# A helical minibinder against steroid delta-isomerase

The starting design is a 63-residue minibinder with two helices, set against a bacterial steroid delta-isomerase.

Target sequence: MTSTRATRTCATASISVASSSTDMASRDEIVAIPDRYIAAVAAGDVDTIMSLYNDNPRVEDPIGEPAHEGVDAVRAFYTQLRDSGFKISLTRITPVCVAGGNEAAFAFRVDVDLGEMTMSMVTHDTMVFDEDGRISQMRAYADSQATPES

Starting binder: QPPPSSWILWVLRMMLRYVRKEKKEGEDNEEFRKTFDREEDLLLKLIEKEEKKAEKKEEKKKQ

Folding the sequences together gives this model.
């Protein structure tokens, strides 16, 4: 037991937030990012997506295809996705697990409306965050043989 | 000659592989075969359309 009572995990005890302005991003900040990401992707809101990334991002989506390195390449990737004309819906189907102080892992079900047919797939994603809580690396494990309920 | 790539093309190509696998596994059922034939045809047309869009974007970038 720490000398600081757990009963004071209240917002008032967190005045120390100002004293930790230069520290690593908190778990609460990191854990919120995946849902903001999928909402921005589904909306085609490329500016919001890019605001989640740092100044030198690397995106592997999916792993096995060429990586997108740097802000220009990453912006082009999401712009191309938006401009595809297909409606994409994303649902997080796992908790966000945070490890190592700056990494998160989670999974999405991705639903793609192709018009005359629909497709669903699961992608397991990892994100690495920098000290400002912005994404530095994003990797997606996508497998067409892995169905959402198998 | 690597085809132009995009996330949508990757998705469409993965789905085409899935449909072709299901056709092979359901080959003794005529109604399944007809359904997957239609899906395969749709996917091939969508892939061709997206490949042409990607080729035009690459040509414009080089100019």
């Amino acid at each position: 037991m720490t000398s600081t009572r757990a009963t004071r995990t209240c917002a008032t005890a967190s005045i120390s937030v100002a004293s930790s302005s230069t520290d690593m991003a908190s778990r609460d900040e990191i854990v919120a990012i995946p849902d903001r990401y999928i909402a921005a992707v589904a909306a085609g809101d490329v500016d919001t997506i890019m605001s989640l990334y740092n100044d030198n991002p690397r995106v592997e989506d999916p792993i096995g295809e060429p990586a997108h390195e740097g802000v220009d390449a990453v912006r082009a990737f999401y712009t191309q996705l938006r401009d595809s004309g297909f409606k994409i819906s994303l649902t997080r189907i796992t908790p966000v697990c945070v490890a190592g102080g700056n990494e998160a892992a989670f999974a999405f079900r991705v639903d793609v409306d192709l018009g005359e047919m629909t497709m669903s797939m699961v992608t397991h994603d990892t994100m690495v965050f920098d000290e400002d809580g912005r994404i530095s690396q994003m990797r997606a494990y996508a497998d067409s043989q892995a169905t959402p309920e198998s | 000659q690597p085809p132009p790539s995009s996330w949508i093309l990757w998705v469409l190509r993965m789905m085409l592989r899935y449909v072709r696998k299901e056709k092979k596994e359901g080959e003794d059922n005529e109604e399944f075969r007809k359904t997957f034939d239609r899906e395969e045809d749709l996917l091939l047309k969508l892939i061709e359309k997206e490949e042409k869009k990607a080729e035009k974007k690459e040509e414009k970038k080089k100019q």

All structures and outcomes here come from computed models of the complex, not from measurements.

Binder Trp7, in a loop just before the first helix, hydrogen-bonds to target Asp61 and lies among target Phe77, Leu81, Ile88, Val110 and Met121. Along that helix, Ile8, Trp10, Val11, Leu12, Met14 and Met15 cover neighboring, largely nonpolar surface. The second helix rests Glu39, Leu42 and Leu43 on target Met117.

Each step modifies the parent sequence, meaning the best design so far. Substitutions always belong to the binder, and every residue cited from position 61 upward belongs to the target.

## 1. Positions 14 and 18

Following p.Met14Leu and p.Tyr18Arg, the binder is predicted to bind more strongly. Leu14 keeps the contact with target Ser144 and adds Met121. Where Tyr18 has no consistent partner, the long, flexible Arg18 hydrogen-bonds to the backbone of target Ser120. Either change could account for the gain, and both are carried forward.

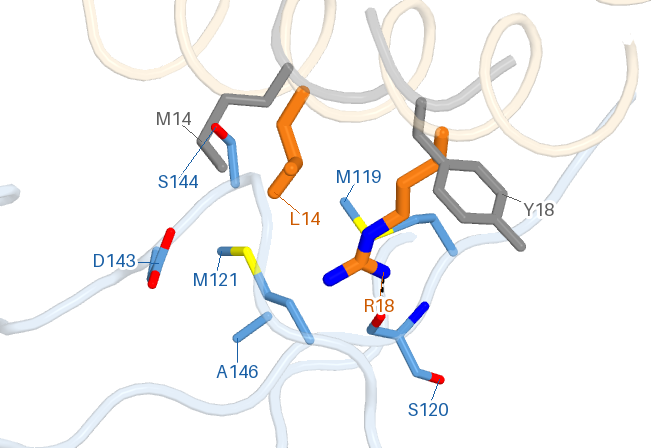
Substitutions p.Met14Leu and p.Tyr18Arg near target Ser120, Met121 and Ser144, with old side chains gray, new ones orange and target residues blue. Dashes in these pictures mark polar contacts in a single prediction; only those that persist from model to model count as bonds in the text.

## 2. Positions 15, 39 and 46

Here p.Met15Arg, p.Glu39Trp and p.Leu46Met raise predicted binding. Arg15 gives up target Val112 but still lies along Leu114 and Met119, and it adds a hydrogen bond to the Thr118 backbone. Arginine plausibly suits this site because it combines a hydrocarbon stem with a polar tip. Trp39 stays on target Met117, while Met46 settles against Phe86 and Leu114. All three join the parent sequence.

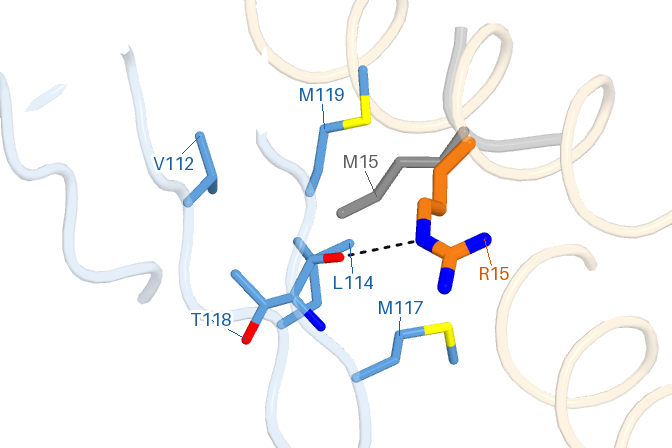
Substitution p.Met15Arg beside target Leu114, Thr118 and Met119.

## 3. Positions 7, 15 and 42

Put simply, p.Trp7His, p.Arg15Tyr and p.Leu42Lys make the modelled binder stick far less tightly. The variant cannot be placed reliably, so its contacts are unknown. Histidine may underfill the Trp7 pocket, and the Arg15 bond to target Thr118 is also at risk. The parent sequence stands.

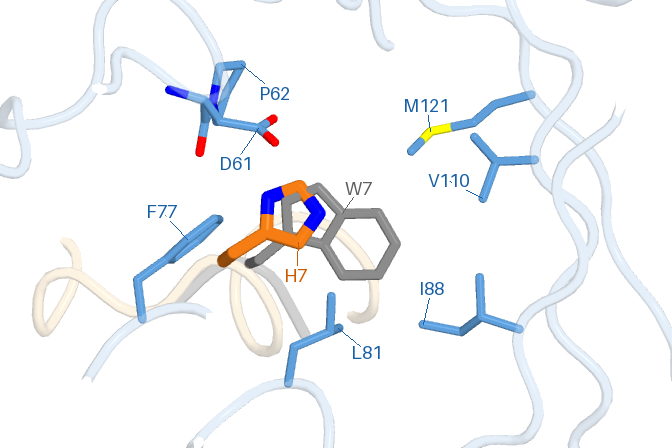
Substitution p.Trp7His among target Asp61, Phe77, Leu81 and Ile88.

## 4. Positions 8, 14 and 43

Introducing p.Ile8Val, p.Leu14Ile and p.Leu43Ala into the binder greatly weakens computed binding and leaves its placement uncertain. In the parent sequence, Ile8 meets target Ser84 and Phe86, Leu14 meets Met119 and Ser144, and Leu43 meets Met117. Shortening two side chains and moving the branch of another may loosen this fit. None is kept.

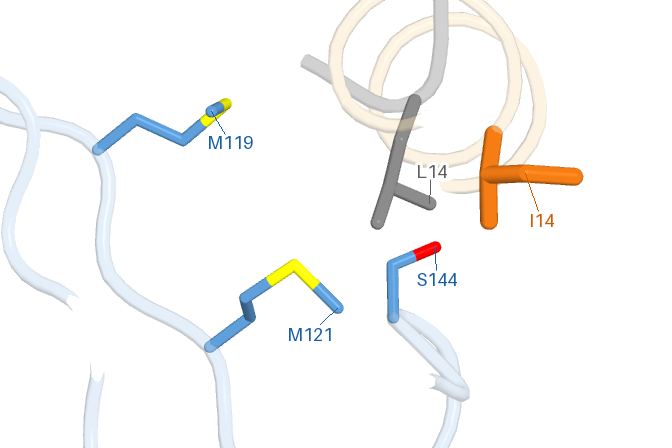
Substitution p.Leu14Ile near target Met119, Met121 and Ser144.

## 5. Positions 7, 42 and 43

Taken as a whole, the variant with p.Trp7Lys, p.Leu42His and p.Leu43Trp is expected to bind far less tightly than the parent sequence. No dependable arrangement emerges. Lysine would bring a charge into the mostly nonpolar Trp7 pocket, and the two new rings might crowd target Met117. The variant is dropped.

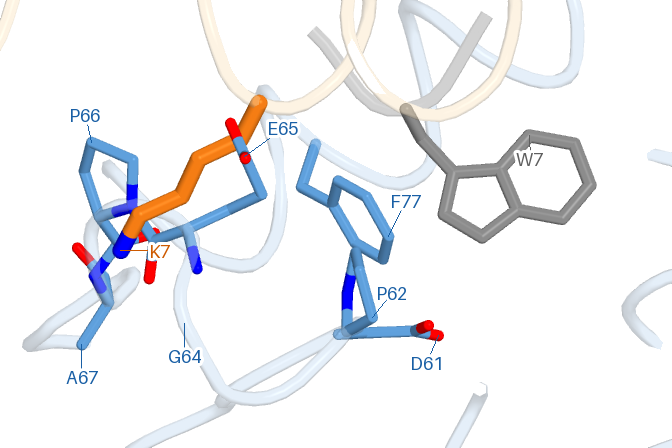
Substitution p.Trp7Lys, overlaid on the parent's pose, near target Asp61, Glu65 and Phe77.

## 6. Positions 8, 11, 17 and 43

At a glance, p.Ile8Leu, p.Val11Leu, p.Arg17Tyr and p.Leu43Asn seem to hurt predicted binding severely, and they are discarded. With no trustworthy pose, the causes are conjectural. Leu11 may be too large beside target Val112 and Met119, Tyr17 may forfeit arginine's bond to the Ser144 backbone, and polar Asn43 may pair poorly with Met117.

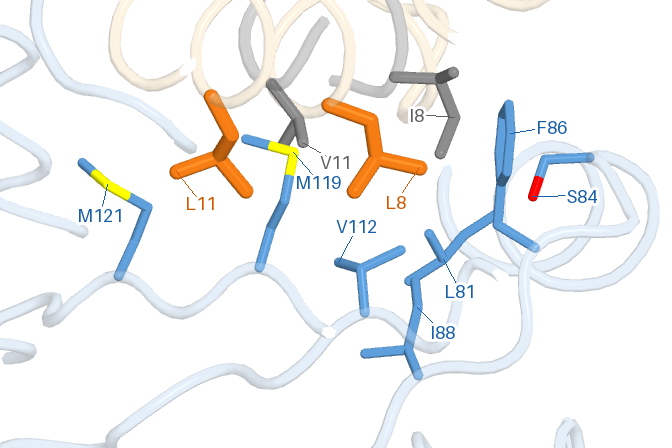
Substitutions p.Ile8Leu and p.Val11Leu near target Phe86, Val112 and Met119.

## 7. Positions 10, 46 and 57

Following p.Trp10Phe, p.Met46Leu and p.Lys57Leu, the binder is predicted to bind about as strongly as before. Phe10 loses target Glu65 but retains Pro62, Met121, Ala142 and Ser144, suggesting that a single ring suffices. Leu46 keeps target Phe86 and loses Leu114, while either residue at 57 only grazes Gln80. The parent sequence is unchanged.

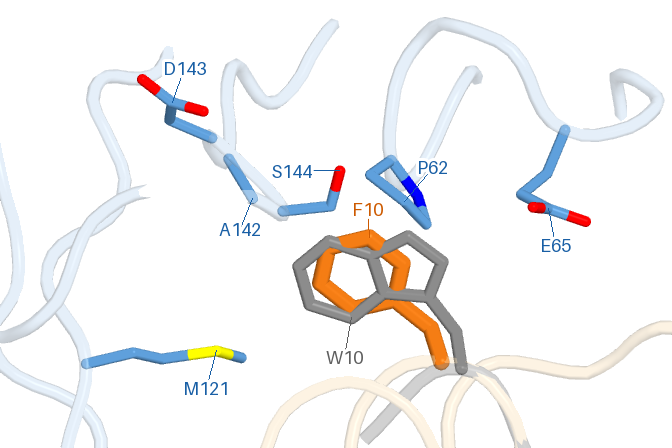
Substitution p.Trp10Phe beside target Pro62, Glu65, Met121 and Ala142.

## 8. Positions 42, 54 and 57

Here p.Leu42Tyr, p.Ala54Gln and p.Lys57Leu raise computed binding. Tyr42 preserves leucine's contacts with target Glu116 and Met117, and also reaches Leu114, packing against it and hydrogen-bonding to its backbone. Gln54 and Leu57 merely brush target Gln80, so tyrosine is the likeliest contributor, although it is not tested alone. All three are carried forward.

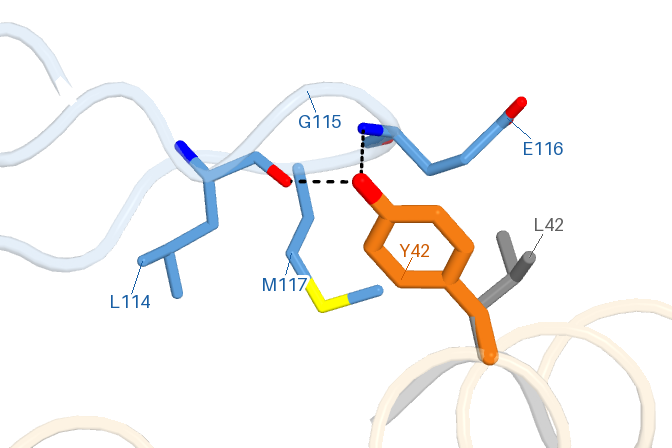
Substitution p.Leu42Tyr along the target loop from Leu114 to Met117.

## 9. Positions 11 and 14

Put simply, p.Val11His and p.Leu14Ala make the modelled binder stick less tightly. The more polar His11 trades target Val112 for Met121, and the short Ala14 no longer reaches Met119. Binder Trp7 and Ile8 also shed contacts, suggesting that the first helix sits less snugly. Neither substitution is retained.

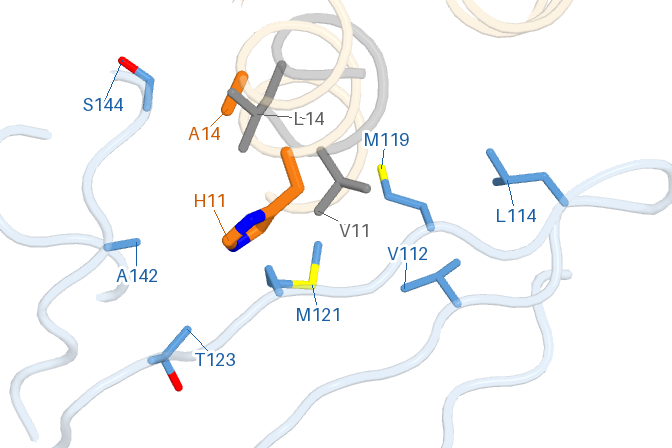
Substitutions p.Val11His and p.Leu14Ala near target Val112, Met119 and Ser144.

## 10. Positions 10 and 39

Introducing p.Trp10Phe and p.Trp39Arg leaves predicted binding essentially as it is. Phe10 again covers most of tryptophan's footprint. Arg39 leans on target Met117, as glutamate and tryptophan both do, so this contact appears to need no particular end group. The parent sequence stays.

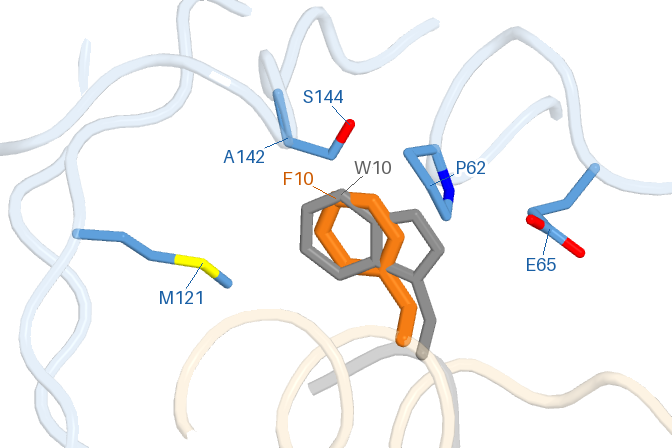
Substitution p.Trp10Phe with target Pro62, Met121, Ala142 and Ser144.

## 11. Positions 8, 42 and 53

Taken together, p.Ile8Gly, p.Tyr42His and p.Lys53Ser are expected to give much weaker binding, and the variant finds no convincing pose. Glycine removes the side chain that covers target Leu81, Ser84 and Phe86, and it tends to destabilize helices. His42 may also fall short of the Leu114 backbone. The set is rejected.

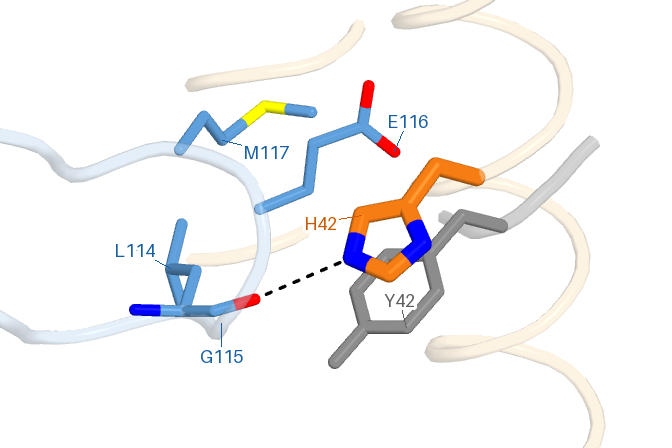
Substitution p.Tyr42His beside target Leu114, Glu116 and Met117.

## 12. Positions 22, 42 and 54

On first inspection, p.Glu22Leu, p.Tyr42Phe and p.Gln54Asn seem to hurt computed binding badly. Phe42 packs against the same residues as tyrosine but lacks the hydroxyl that bonds to target Leu114. Asn54 loses a marginal contact with Gln80, and position 22 has no consistent partner before or after. The missing hydrogen bond is the clearest suspect, though it may not explain so large a loss. None is kept.

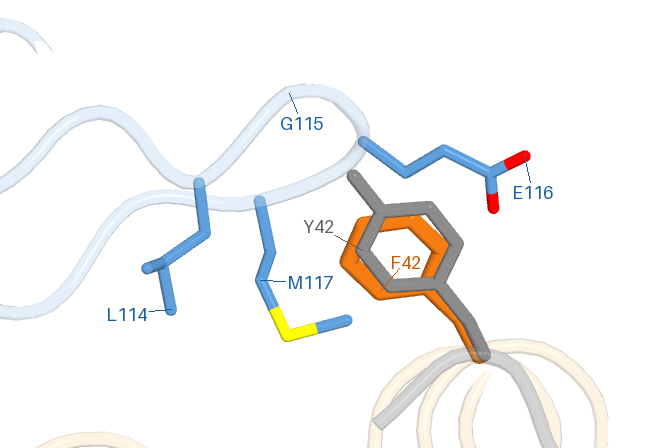
Substitution p.Tyr42Phe against target Leu114, Gly115, Glu116 and Met117.

## 13. Positions 7, 11, 15 and 18

Following p.Trp7Leu, p.Val11Phe, p.Arg15Phe and p.Arg18Leu, the binder is predicted to bind far more weakly, with no reliable placement. The new side chains cannot reproduce the hydrogen bonds to target Asp61, Thr118 and Ser120, and Phe11 may overfill valine's space. Nonpolar character alone appears insufficient, and the parent sequence remains.

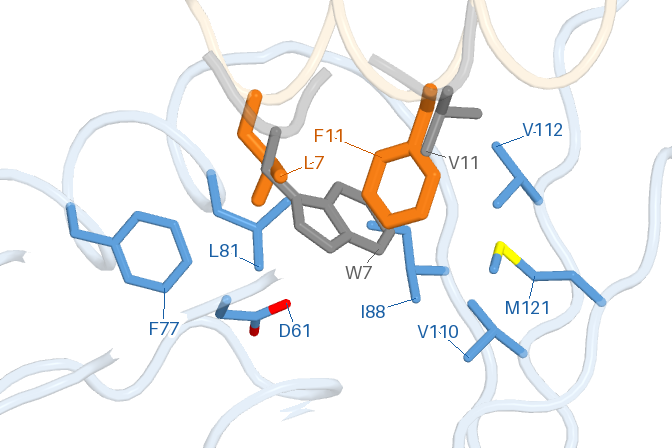
Substitutions p.Trp7Leu and p.Val11Phe among target Asp61, Phe77, Val112 and Met121.

## 14. Positions 8 and 18

Here p.Ile8Tyr and p.Arg18Asp sharply lower modelled binding. Tyr8 adds a contact with target Ile88 and a hydrogen bond to the Phe86 backbone, yet binder Trp7 loses Met121 and Val11 loses Met119. The short, acidic Asp18 forfeits the Ser120 bond and scarcely reaches Met119. These losses seem to outweigh the new contacts, and both substitutions are dropped.

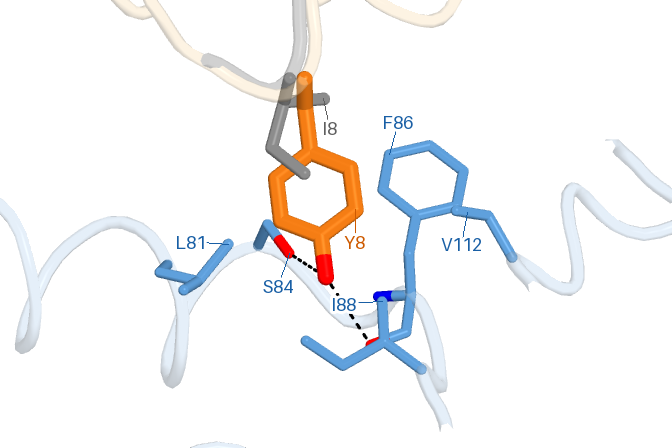
Substitution p.Ile8Tyr near target Leu81, Ser84, Phe86 and Ile88.

## 15. Positions 10, 32, 36 and 45

Put simply, p.Trp10Phe, p.Phe32Lys, p.Phe36Tyr and p.Lys45Glu make the modelled binder stick more tightly. Phe10 exchanges target Glu65 for Ser144, just as in the neutral step 10, and the other positions make no lasting contact with the target. The contacts therefore do not explain the gain, which might arise within the binder's own fold. All four enter the parent sequence.

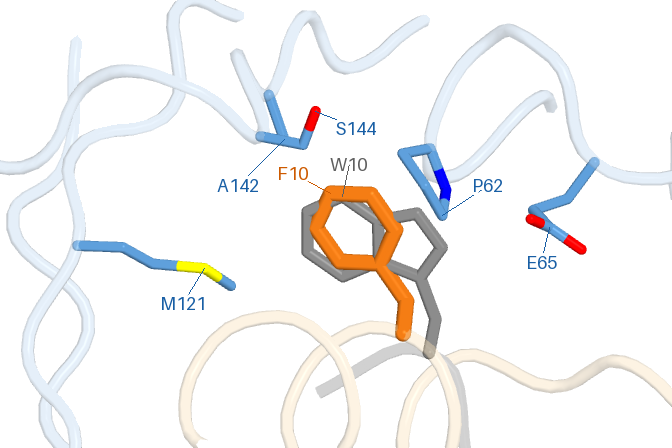
Substitution p.Trp10Phe near target Pro62, Glu65, Met121 and Ser144.

## 16. Positions 5, 11 and 42

Introducing p.Ser5Thr, p.Val11Ile and p.Tyr42His weakens predicted binding. Thr5 preserves serine's hydrogen bond to target Glu65, but the larger Ile11 shifts from Val112 to Met121. His42 holds only Met117, losing Glu116 and both the packing and the bond at Leu114. A looser grip on this target loop plausibly contributes. The variant is set aside.

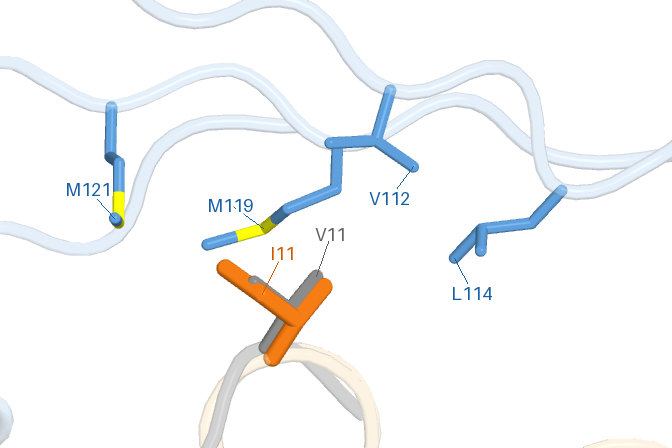
Substitution p.Val11Ile among target Val112, Met119 and Met121.

## 17. Positions 5, 11, 15 and 54

Taken as a whole, the variant with p.Ser5Ile, p.Val11Ile, p.Arg15His and p.Gln54Gly is expected to bind far less tightly, and it is not kept. Its position on the target is unresolved. Ile5 and Gly54 cannot make the parent's side-chain hydrogen bonds to target Glu65 and Gln80, and His15 probably lacks the reach for Thr118.

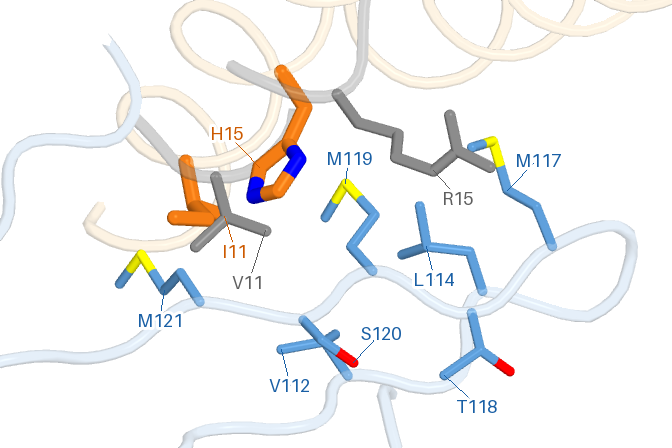
Substitutions p.Arg15His and p.Val11Ile near target Val112, Thr118 and Met119.

## 18. Positions 12 and 14

At first sight, p.Leu12Tyr and p.Leu14Phe seem to hurt computed binding greatly. Tyr12 moves from target Leu114 to Phe86, while Phe14 spreads onto Met121, Ala142 and Asp143. Binder Arg17 and Arg18 gain bonds to Ser144, but Trp7 loses Val110 and Asp61, including its hydrogen bond. The added bulk may lever the tryptophan from its seat. The parent sequence stands.

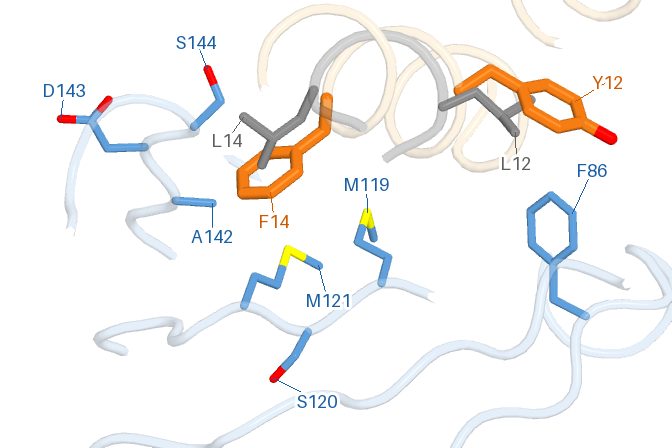
Substitutions p.Leu14Phe and p.Leu12Tyr with target Phe86, Met121, Ala142 and Ser144.

## 19. Positions 5, 8 and 42

Following p.Ser5Ala, p.Ile8Phe and p.Tyr42Lys, the binder is predicted to bind far more weakly. Ala5 loses the bond to target Glu65, and Phe8 keeps Phe86 but trades Leu81 and Ser84 for Leu114. Lys42 retains only Met117 and makes no backbone bond. Any of these could contribute, and none is adopted.

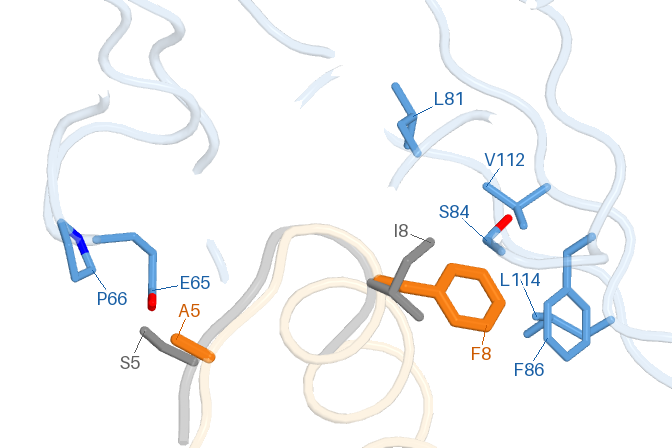
Substitutions p.Ile8Phe and p.Ser5Ala near target Glu65, Leu81, Phe86 and Leu114.

## The resulting design and the target's preferences

The best design combines steps 1, 2, 8 and 15. It is predicted to bind far better than the starting design, with moderate confidence in the modelled interface.

Final binder: QPPPSSWILFVLRLRLRRVRKEKKEGEDNEEKRKTYDRWEDYLLEMIEKEEKKQEKLEEKKKQ

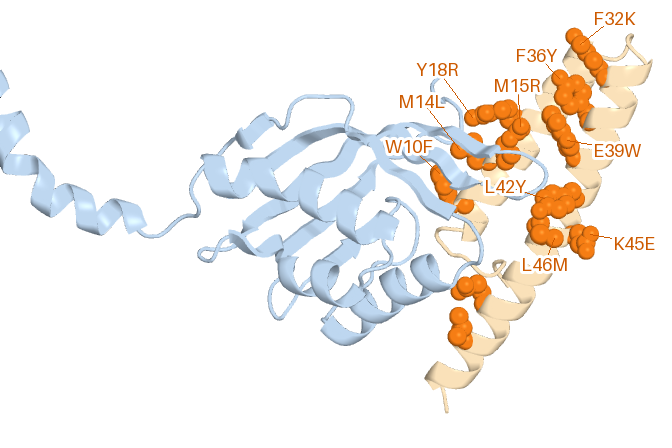
The final complex, with the target pale blue, the binder pale orange and side chains that differ from the start as orange spheres.

The predictions favor tryptophan at binder position 7, filling a nonpolar pocket while bonding to target Asp61. Around it they favor the moderately sized aliphatic residues Ile8, Val11, Leu12 and Leu14, with either phenylalanine or tryptophan at 10.

Beside this core, the favored side chains both pack against the target and hydrogen-bond to its backbone: Arg15 to Thr118, Arg18 to Ser120 and Tyr42 to Leu114. Binder Leu43 and the more tolerant position 39 cover target Met117. In the final model, binder Ser5 and Gln54 also bond to target Glu65 and Gln80, and binder Arg38 forms a salt bridge with Glu116.

Because the substitutions come in groups, these preferences are inferences. The predictions argue against replacing Trp7, shrinking the aliphatic core or crowding it with rings, and removing the groups that reach the target's backbone, even when new contacts appear elsewhere.